# Tuning a minibinder against a Chloroflexota DUF222 protein

The target, a DUF222 domain-containing protein from Chloroflexota (possibly one domain of it): MDTTPTIPPQLEDAVRAEAKAHGFDETATRWLTLLLQDDPTLPAPTAGAMVARVCQLPIGVDLAALDVTLQHLRGRNPAELTTSERRVTAMLLKDLVSQAHALLAAIT

The starting 72-residue minibinder: SEVEEMLEVARRAYRVFSRNPERVSPEFERLAVSLMRLIYRVVYRGEPMSDEVREERRSLISSLRRILRRIQ

Modelled complex:
């Protein structure tokens, strides 16, 4: 018998949409909710942009996009690549690994 | 600038709350959201940086920085 206050369905839908669009974590989603609850005249896309500007770590967005791309690549069948495509892919992957190592070294 | 400082403090507050949620209070969160609302008024609504807005900015930033220093 949880008596947690219920968020209006329209507000909940707007918050969910903005959080999905921006990749918000729990904290950013909560701050978005609080902003919209406190000011009904604040447009949800504007609030989302504000929260994104404050709460979103730029590198986290880039890492998420990279992860999706890598998952996509891993799903491809290597047997479907031509010899030329395999060579280029290997070269680009080696460069990617080198760049990842450099980035890791820079932040540690 | 005065806007850049507000953004910096809001970002720092977000990072602390996100990393150490057990060490923050409802007051800290309320202050952080109030600062974000002030950013909305100044940046998105174009409210001028009047003496009253500057005082609100100073008060919010001071309060948030005091809490941030205690959390370390």
């Amino acid at each position: 018998m949880d008596t947690t206050p219920t968020i209006p369905p329209q507000l909940e839908d707007a918050v969910r949409a903005e959080a999905k669009a921006h990749g918000f974590d729990e904290t950013a989603t909560r701050w978005l909710t609080l902003l919209l609850q406190d000011d009904p005249t604040l447009p949800a896309p504007t609030a989302g942009a504000m929260v994104a500007r404050v709460c979103q770590l730029p590198i986290g967005v880039d890492l998420a996009a990279l992860d999706v791309t890598l998952q996509h690549l891993r799903g491809r069948n290597p047997a479907e690549l031509t010899t030329s495509e395999r060579r280029v892919t290997a070269m680009l992957l080696k460069d990617l690994v080198s760049q990842a190592h450099a980035l890791l070294a820079a932040i540690t | 600038s005065e806007v850049e400082e507000m953004l910096e403090v809001a970002r720092r507050a977000y990072r602390v709350f996100s990393r150490n949620p057990e060490r923050v209070s409802p007051e800290f969160e309320r202050l952080a959201v109030s600062l974000m609302r002030l950013i909305y008024r100044v940046v998105y609504r174009g409210e001028p940086m009047s003496d009253e807005v500057r005082e609100e900015r100073r008060s919010l930033i001071s309060s948030l920085r005091r809490i941030l220093r205690r959390i370390q």

The target site has a hydrophobic core of Trp31, Leu34, Leu35, Met50, Val51 and Val54, bordered by acidic Asp25, Asp38 and Asp39 and basic Arg30 and Arg53. The binder meets it with two helices, the first carrying Tyr14 and the second Met36 and Tyr40.

All structures and binding effects here come from computation, not measurement. Each trial modifies the best design so far, called the parent. Substitutions always refer to the binder.

## Trial 1: R11S, S18R and V33I

How do R11S, S18R and V33I affect binding to the target?

Prediction: Favourably; binding improves. Ser11 removes a positive charge near target Arg53 and hydrogen-bonds to the target's Val54 backbone. Arg18 turns a hydrogen bond with target Asp25 into a salt bridge, while Ile33 trades target Leu35 for Trp31. Better charge matching may help, though no substitution is tested alone. This variant becomes the parent.

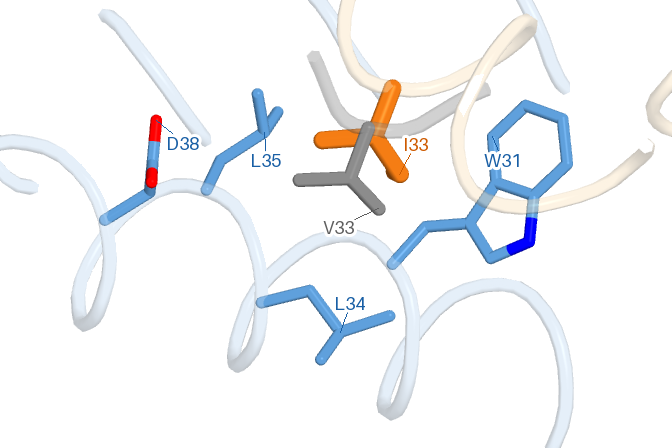
V33I near target Trp31, Leu34 and Leu35, with the old side chain gray, the new one orange and target residues blue. Dashes in these pictures mark polar contacts in a single prediction; a bond that most other predictions lack is treated as absent in the text.

## Trial 2: R18Q and R37K

Does the R18Q/R37K variant show enhanced affinity over the parent?

Prediction: No, comparable. Gln18 hydrogen-bonds to target Asp25 in place of the salt bridge, and Lys37 keeps the ion pair with target Asp38. Neither arginine appears essential when a polar replacement reaches the same partner. The parent stays.

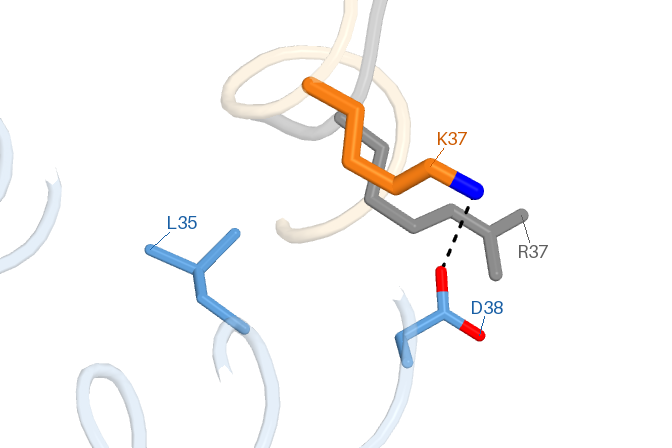
R37K beside target Leu35 and Asp38.

## Trial 3: A32V and Y44L

What are A32V and Y44L likely to do to binding?

Prediction: Likely diminish it. Val32 still touches target Trp31, while Leu44 keeps target Met50 but loses Thr46. Leucine may cover less surface than the ring, or branched valine may fit poorly in the helix. Neither is kept.

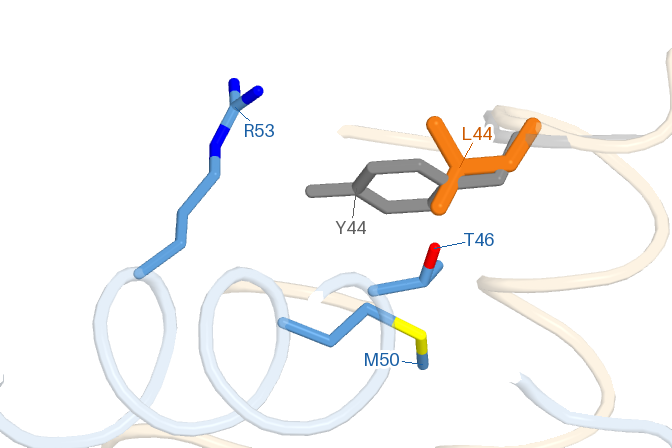
Y44L with target Thr46, Met50 and Arg53.

## Trial 4: R18F, I33V and R37E

What effect do R18F, I33V and R37E have on binding?

Prediction: Binding suffers greatly, and no reliable complex emerges. The parent's Arg18 and Arg37 pair with target Asp25 and Asp38. Phenylalanine cannot form such a pair, and glutamate would probably repel its acidic neighbour. Val33, already accommodated in the starting design, is a less likely cause. The parent stands.

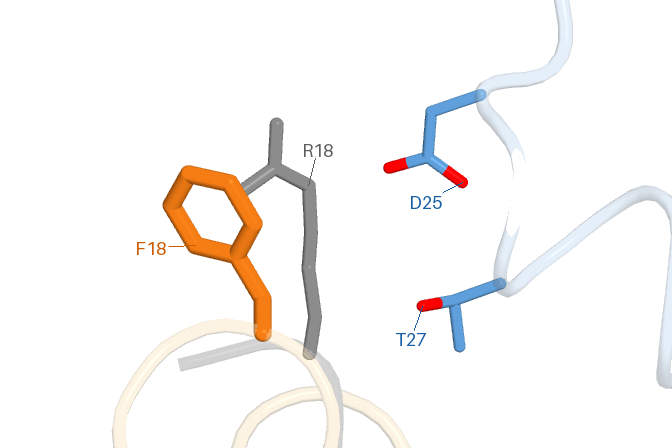
R18F, laid onto the parent's pose, near target Asp25 and Thr27.

## Trial 5: L7F and Y14K

Does the L7F/Y14K variant bind more tightly than the parent?

Prediction: No, far more weakly, with its placement uncertain. Binder Leu7 only grazes the target, whereas Tyr14 hydrogen-bonds to target Asp25 and rests against Thr27, Ala28, Trp31 and Cys55. Putting a charge in that largely nonpolar spot is the likelier problem. Both substitutions are dropped.

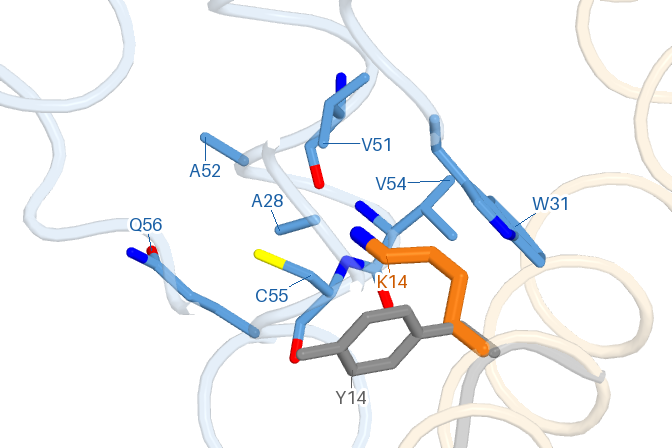
Y14K, superimposed on the parent's pose, among target Ala28, Trp31, Val54 and Cys55.

## Trial 6: Y14F, M36F and Y40L

What is the likely result of Y14F, M36F and Y40L?

Prediction: Much weaker binding. Phe14 preserves the packing but lacks the hydroxyl that bonds to target Asp25. Phe36 loses target Trp31, which flexible methionine reaches. Leu40 gains target Leu35 but gives up Leu42, Pro43 and Thr46. New polar links from binder Arg45 to target Asp39 and Thr41 apparently cannot compensate. The parent remains.

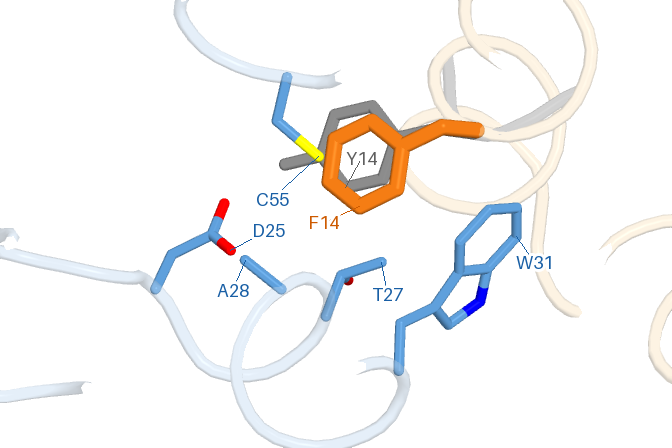
Y14F near target Asp25, Thr27 and Trp31, with the old binder laid onto the new pose.

## Trial 7: L7S and E29A

How does binding respond to L7S and E29A?

Prediction: It suffers badly, leaving no dependable pose. The parent's Glu29 forms a salt bridge with target Arg30 and a hydrogen bond with Trp31, neither possible for alanine's side chain. That probably outweighs losing Leu7's faint contact, although serine could also destabilise the helix. Neither carries forward.

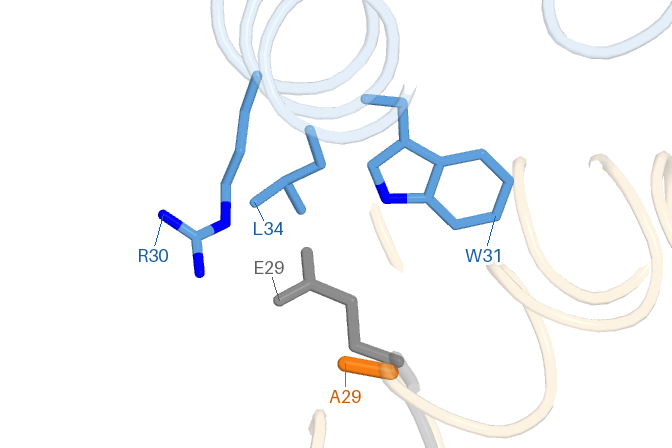
E29A, placed on the parent's pose, facing target Arg30, Trp31 and Leu34.

## Trial 8: A10Y and I33N

Is affinity enhanced in the A10Y/I33N variant?

Prediction: No, greatly diminished, and the binder finds no convincing position. Tyrosine may crowd the space where Ala10 meets target Val54. Asparagine would bring a polar amide to where Ile33 lies against target Trp31 and Leu34. The parent is retained.

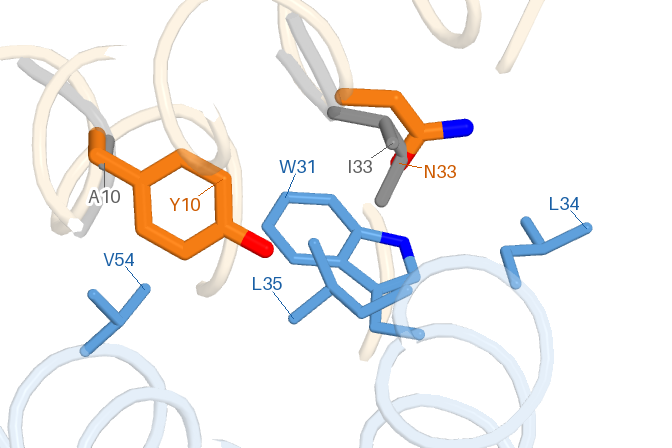
I33N and A10Y, laid onto the parent's pose, near target Trp31, Leu34 and Val54.

## Trial 9: R37M and Y40V

What are R37M and Y40V likely to do to binding?

Prediction: Likely little. Met37 exchanges the salt bridge to target Asp38 for packing on Leu35 and Asp39, and Val40 retains only target Met50. Meanwhile binder Arg45 gains a salt bridge to target Asp39 and a hydrogen bond to Thr41. Gains may offset losses, and the parent stays.

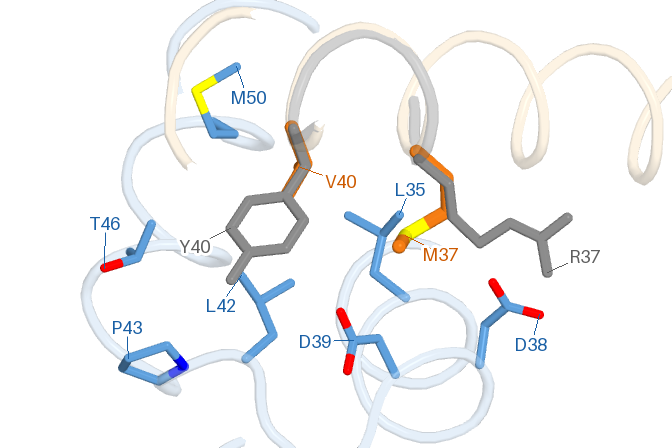
Y40V and R37M with target Leu35, Asp38, Asp39 and Met50.

## Trial 10: A32G, Y40A and Y44F

What effect do A32G, Y40A and Y44F have together?

Prediction: A very unfavourable one, with no trustworthy complex. Gly32 removes the methyl touching target Trp31 and may loosen the helix. Ala40 strips away a ring covering target Leu42, Pro43, Thr46 and Met50, while Phe44 loses only a hydroxyl. Lost packing is a plausible cause. None is kept.

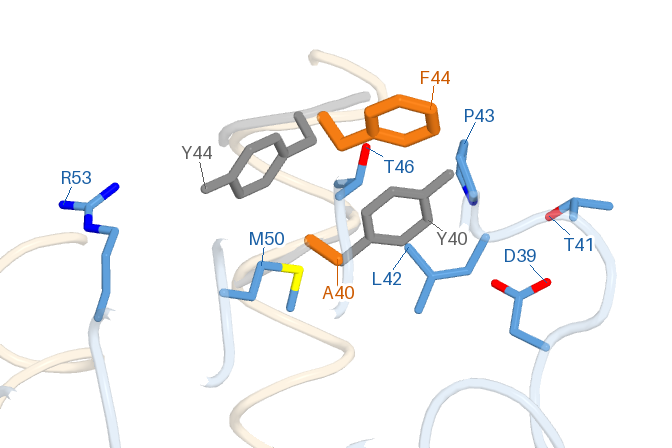
Y44F and Y40A, superimposed on the parent's pose, near target Leu42, Thr46 and Met50.

## Trial 11: L7Y and R15N

Does the L7Y/R15N variant show higher affinity than the parent?

Prediction: Yes, enhanced. Tyr7 settles against target Arg53 and Val54, which leucine only brushes. Asn15 gives up arginine's contact with target Pro58, and binder Ser11 takes over from Ala10 in packing on target Val54. The ring's reach plausibly helps, though its effect is not isolated. This is the new parent.

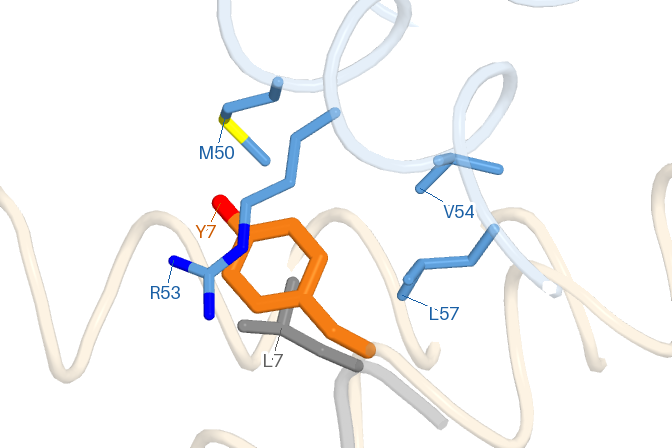
L7Y beside target Arg53, Val54 and Leu57.

## Trial 12: A13S and F17I

What will A13S and F17I probably do to binding?

Prediction: Likely enhance it. Ser13, like alanine, scarcely meets target Trp31. Ile17 keeps target Thr27 and adds Trp31, which this parent's phenylalanine misses. The branched side chain may fit better beside the indole ring, but the two changes are not separated. Both pass into the new parent.

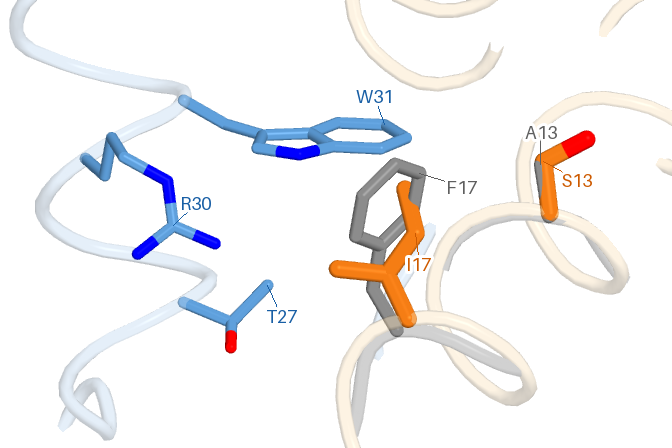
F17I and A13S near target Thr27 and Trp31, with the old binder laid onto the new pose.

## Trial 13: A10F and I33L

How do A10F and I33L affect binding?

Prediction: Binding suffers severely, and the pose becomes unreliable. The parent's Ala10 lies just within reach of target Trp31 and Val54. Leu33 stays hydrophobic but changes the shape offered to target Trp31 and Leu34. Together with trial 8, this suggests little room for a ring at binder position 10, though both trials also alter position 33. The parent stands.

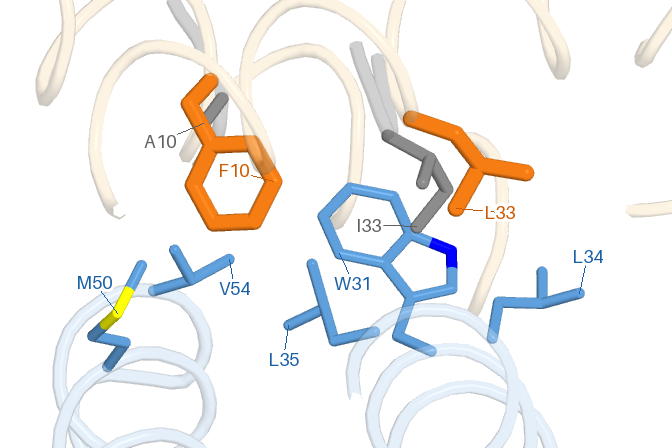
I33L and A10F, placed on the parent's pose, near target Trp31, Leu34 and Val54.

## Trial 14: Y40Q and Y44H

Does the Y40Q/Y44H variant bind more strongly than the parent?

Prediction: No, far less strongly. Gln40 hydrogen-bonds to target Asp39 instead of the Thr41 backbone and loses Thr46. His44 still touches target Thr46 and Met50. These modest contact changes do not explain so large a drop; more polar side chains may suit the Met50 surface poorly. Both are discarded.

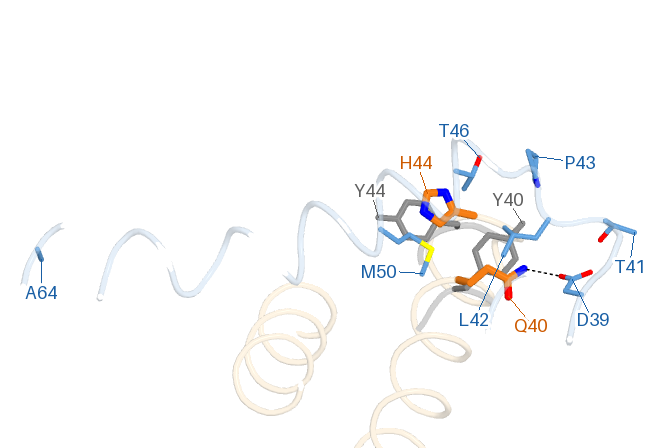
Y40Q and Y44H with target Asp39, Thr41, Thr46 and Met50.

## Trial 15: Y7A, I17F and R18V

What are Y7A, I17F and R18V likely to do to binding?

Prediction: Likely diminish it sharply. Ala7 lets go of target Arg53 and Val54. Phe17 touches target Thr27 and Trp31, and Val18 rests on Thr27. The binder shifts, and its Glu29 loses the hydrogen bond to target Trp31. Losing the Tyr7 ring may contribute, but the causes are entangled. The parent stays.

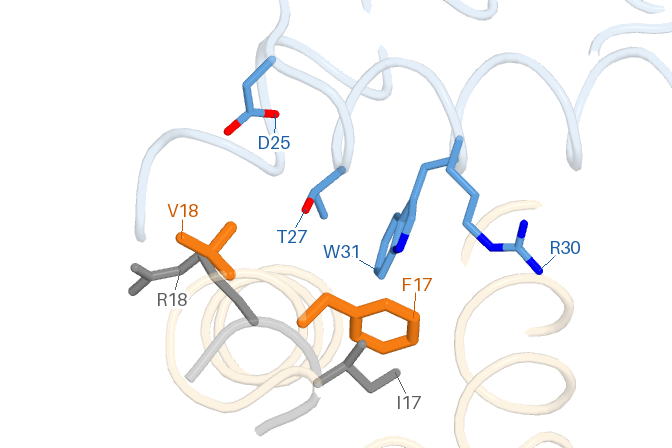
I17F and R18V near target Asp25, Thr27 and Trp31.

## Trial 16: I17R, E29K and I39V

What is the effect of I17R, E29K and I39V on binding?

Prediction: Strongly unfavourable, with no credible docked structure. Lys29 would face target Arg30 with a like charge, and Arg17 would add another beside target Trp31. Val39 shortens a side chain that touches target Met50. Repulsion is a reasonable explanation, and none is adopted.

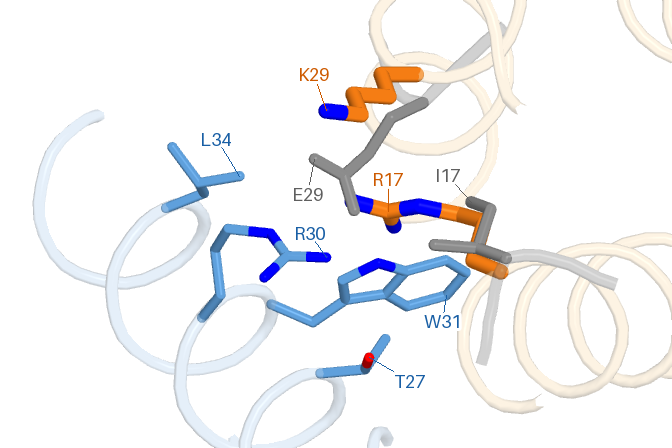
E29K and I17R, laid onto the parent's pose, near target Thr27, Arg30 and Trp31.

## Trial 17: Y14T and R45K

Does the Y14T/R45K variant improve on the parent's affinity?

Prediction: No, affinity is diminished. Thr14 retains target Trp31 and Cys55 but loses Asp25, Thr27, Ala28 and Val54. Lys45 drops the links that this parent's arginine makes to target Asp39 and Thr41. A new hydrogen bond from binder Arg18 to the target's Cys55 backbone seems insufficient compensation. The parent remains.

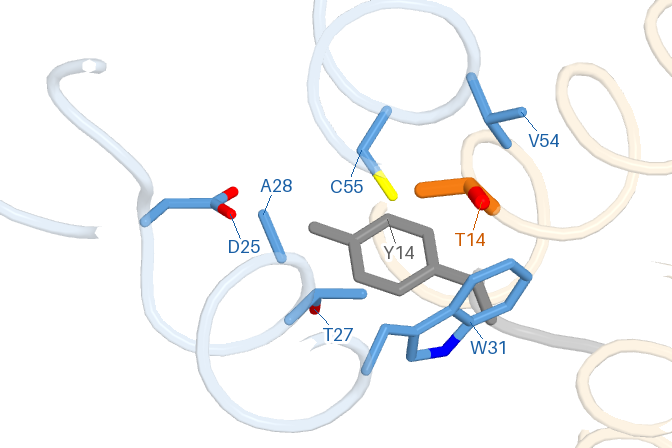
Y14T among target Asp25, Thr27, Trp31 and Cys55.

## Trial 18: Y14M and M36A

What would Y14M and M36A likely do to binding?

Prediction: Likely weaken it greatly. Met14 keeps much of the packing but cannot hydrogen-bond to target Asp25. Ala36 makes only glancing contact where methionine spans target Trp31, Leu35, Met50, Val51 and Val54. The binder shifts, perhaps because the centre is underfilled. Neither substitution is kept.

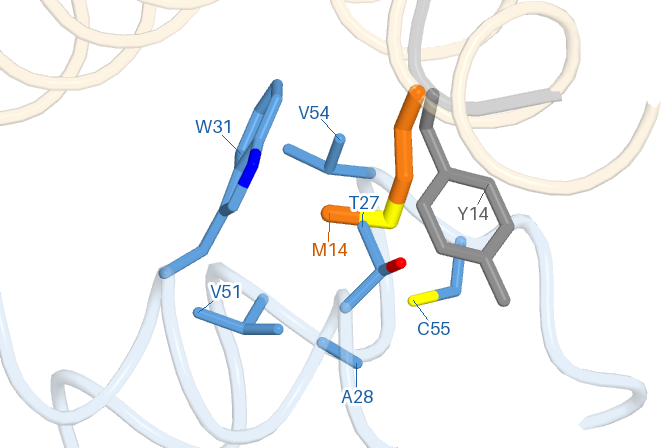
Y14M near target Ala28, Trp31 and Cys55, with the old binder laid onto the new pose.

## The resulting design

The best design comes from trial 12 and combines L7Y, R11S, A13S, R15N, F17I, S18R and V33I. It is predicted to bind far better than the starting design, with a confidently modelled interface.

Its sequence: SEVEEMYEVASRSYNVIRRNPERVSPEFERLAISLMRLIYRVVYRGEPMSDEVREERRSLISSLRRILRRIQ

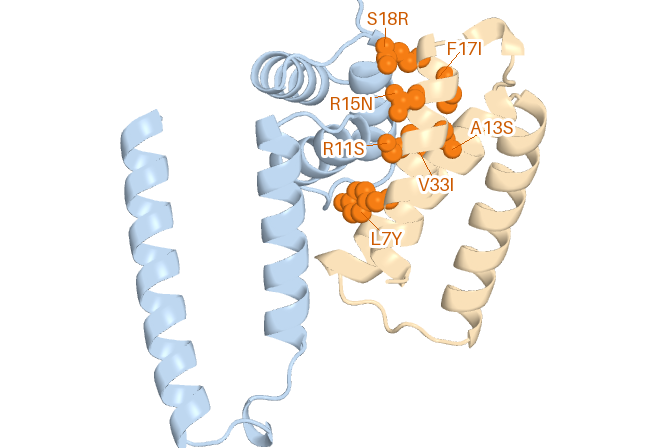
The whole final complex, with the target pale blue, the binder pale orange and side chains that differ from the start as orange spheres.

## What does this target want from a binder?

The predictions favour close hydrophobic packing around target Trp31, Met50 and Val54, ringed by complementary polar groups. Because substitutions come in combinations, individual preferences are inferences.

On the binder's first helix, they favour Tyr14, which both packs and hydrogen-bonds to target Asp25; every variant replacing it fares worse. Tyr7 and small, uncharged Ser11 suit target Arg53 and Val54, Ile17 suits Trp31, and arginine or glutamine serves at position 18.

On the second helix, they favour flexible Met36 at the centre, Ala32 and Ile33 against target Trp31, and acidic Glu29 opposite target Arg30. Binder Ile39, Tyr40 and Tyr44 cover target Met50, although valine at 40 is tolerated alongside Met37. Binder Arg37 and Arg45 pair with target Asp38 and Asp39, and lysine also serves at 37.

The predictions argue against rings at binder position 10, shrinking Met36, polar replacements on the hydrophobic patch, and like charges facing target Arg30 or Asp38.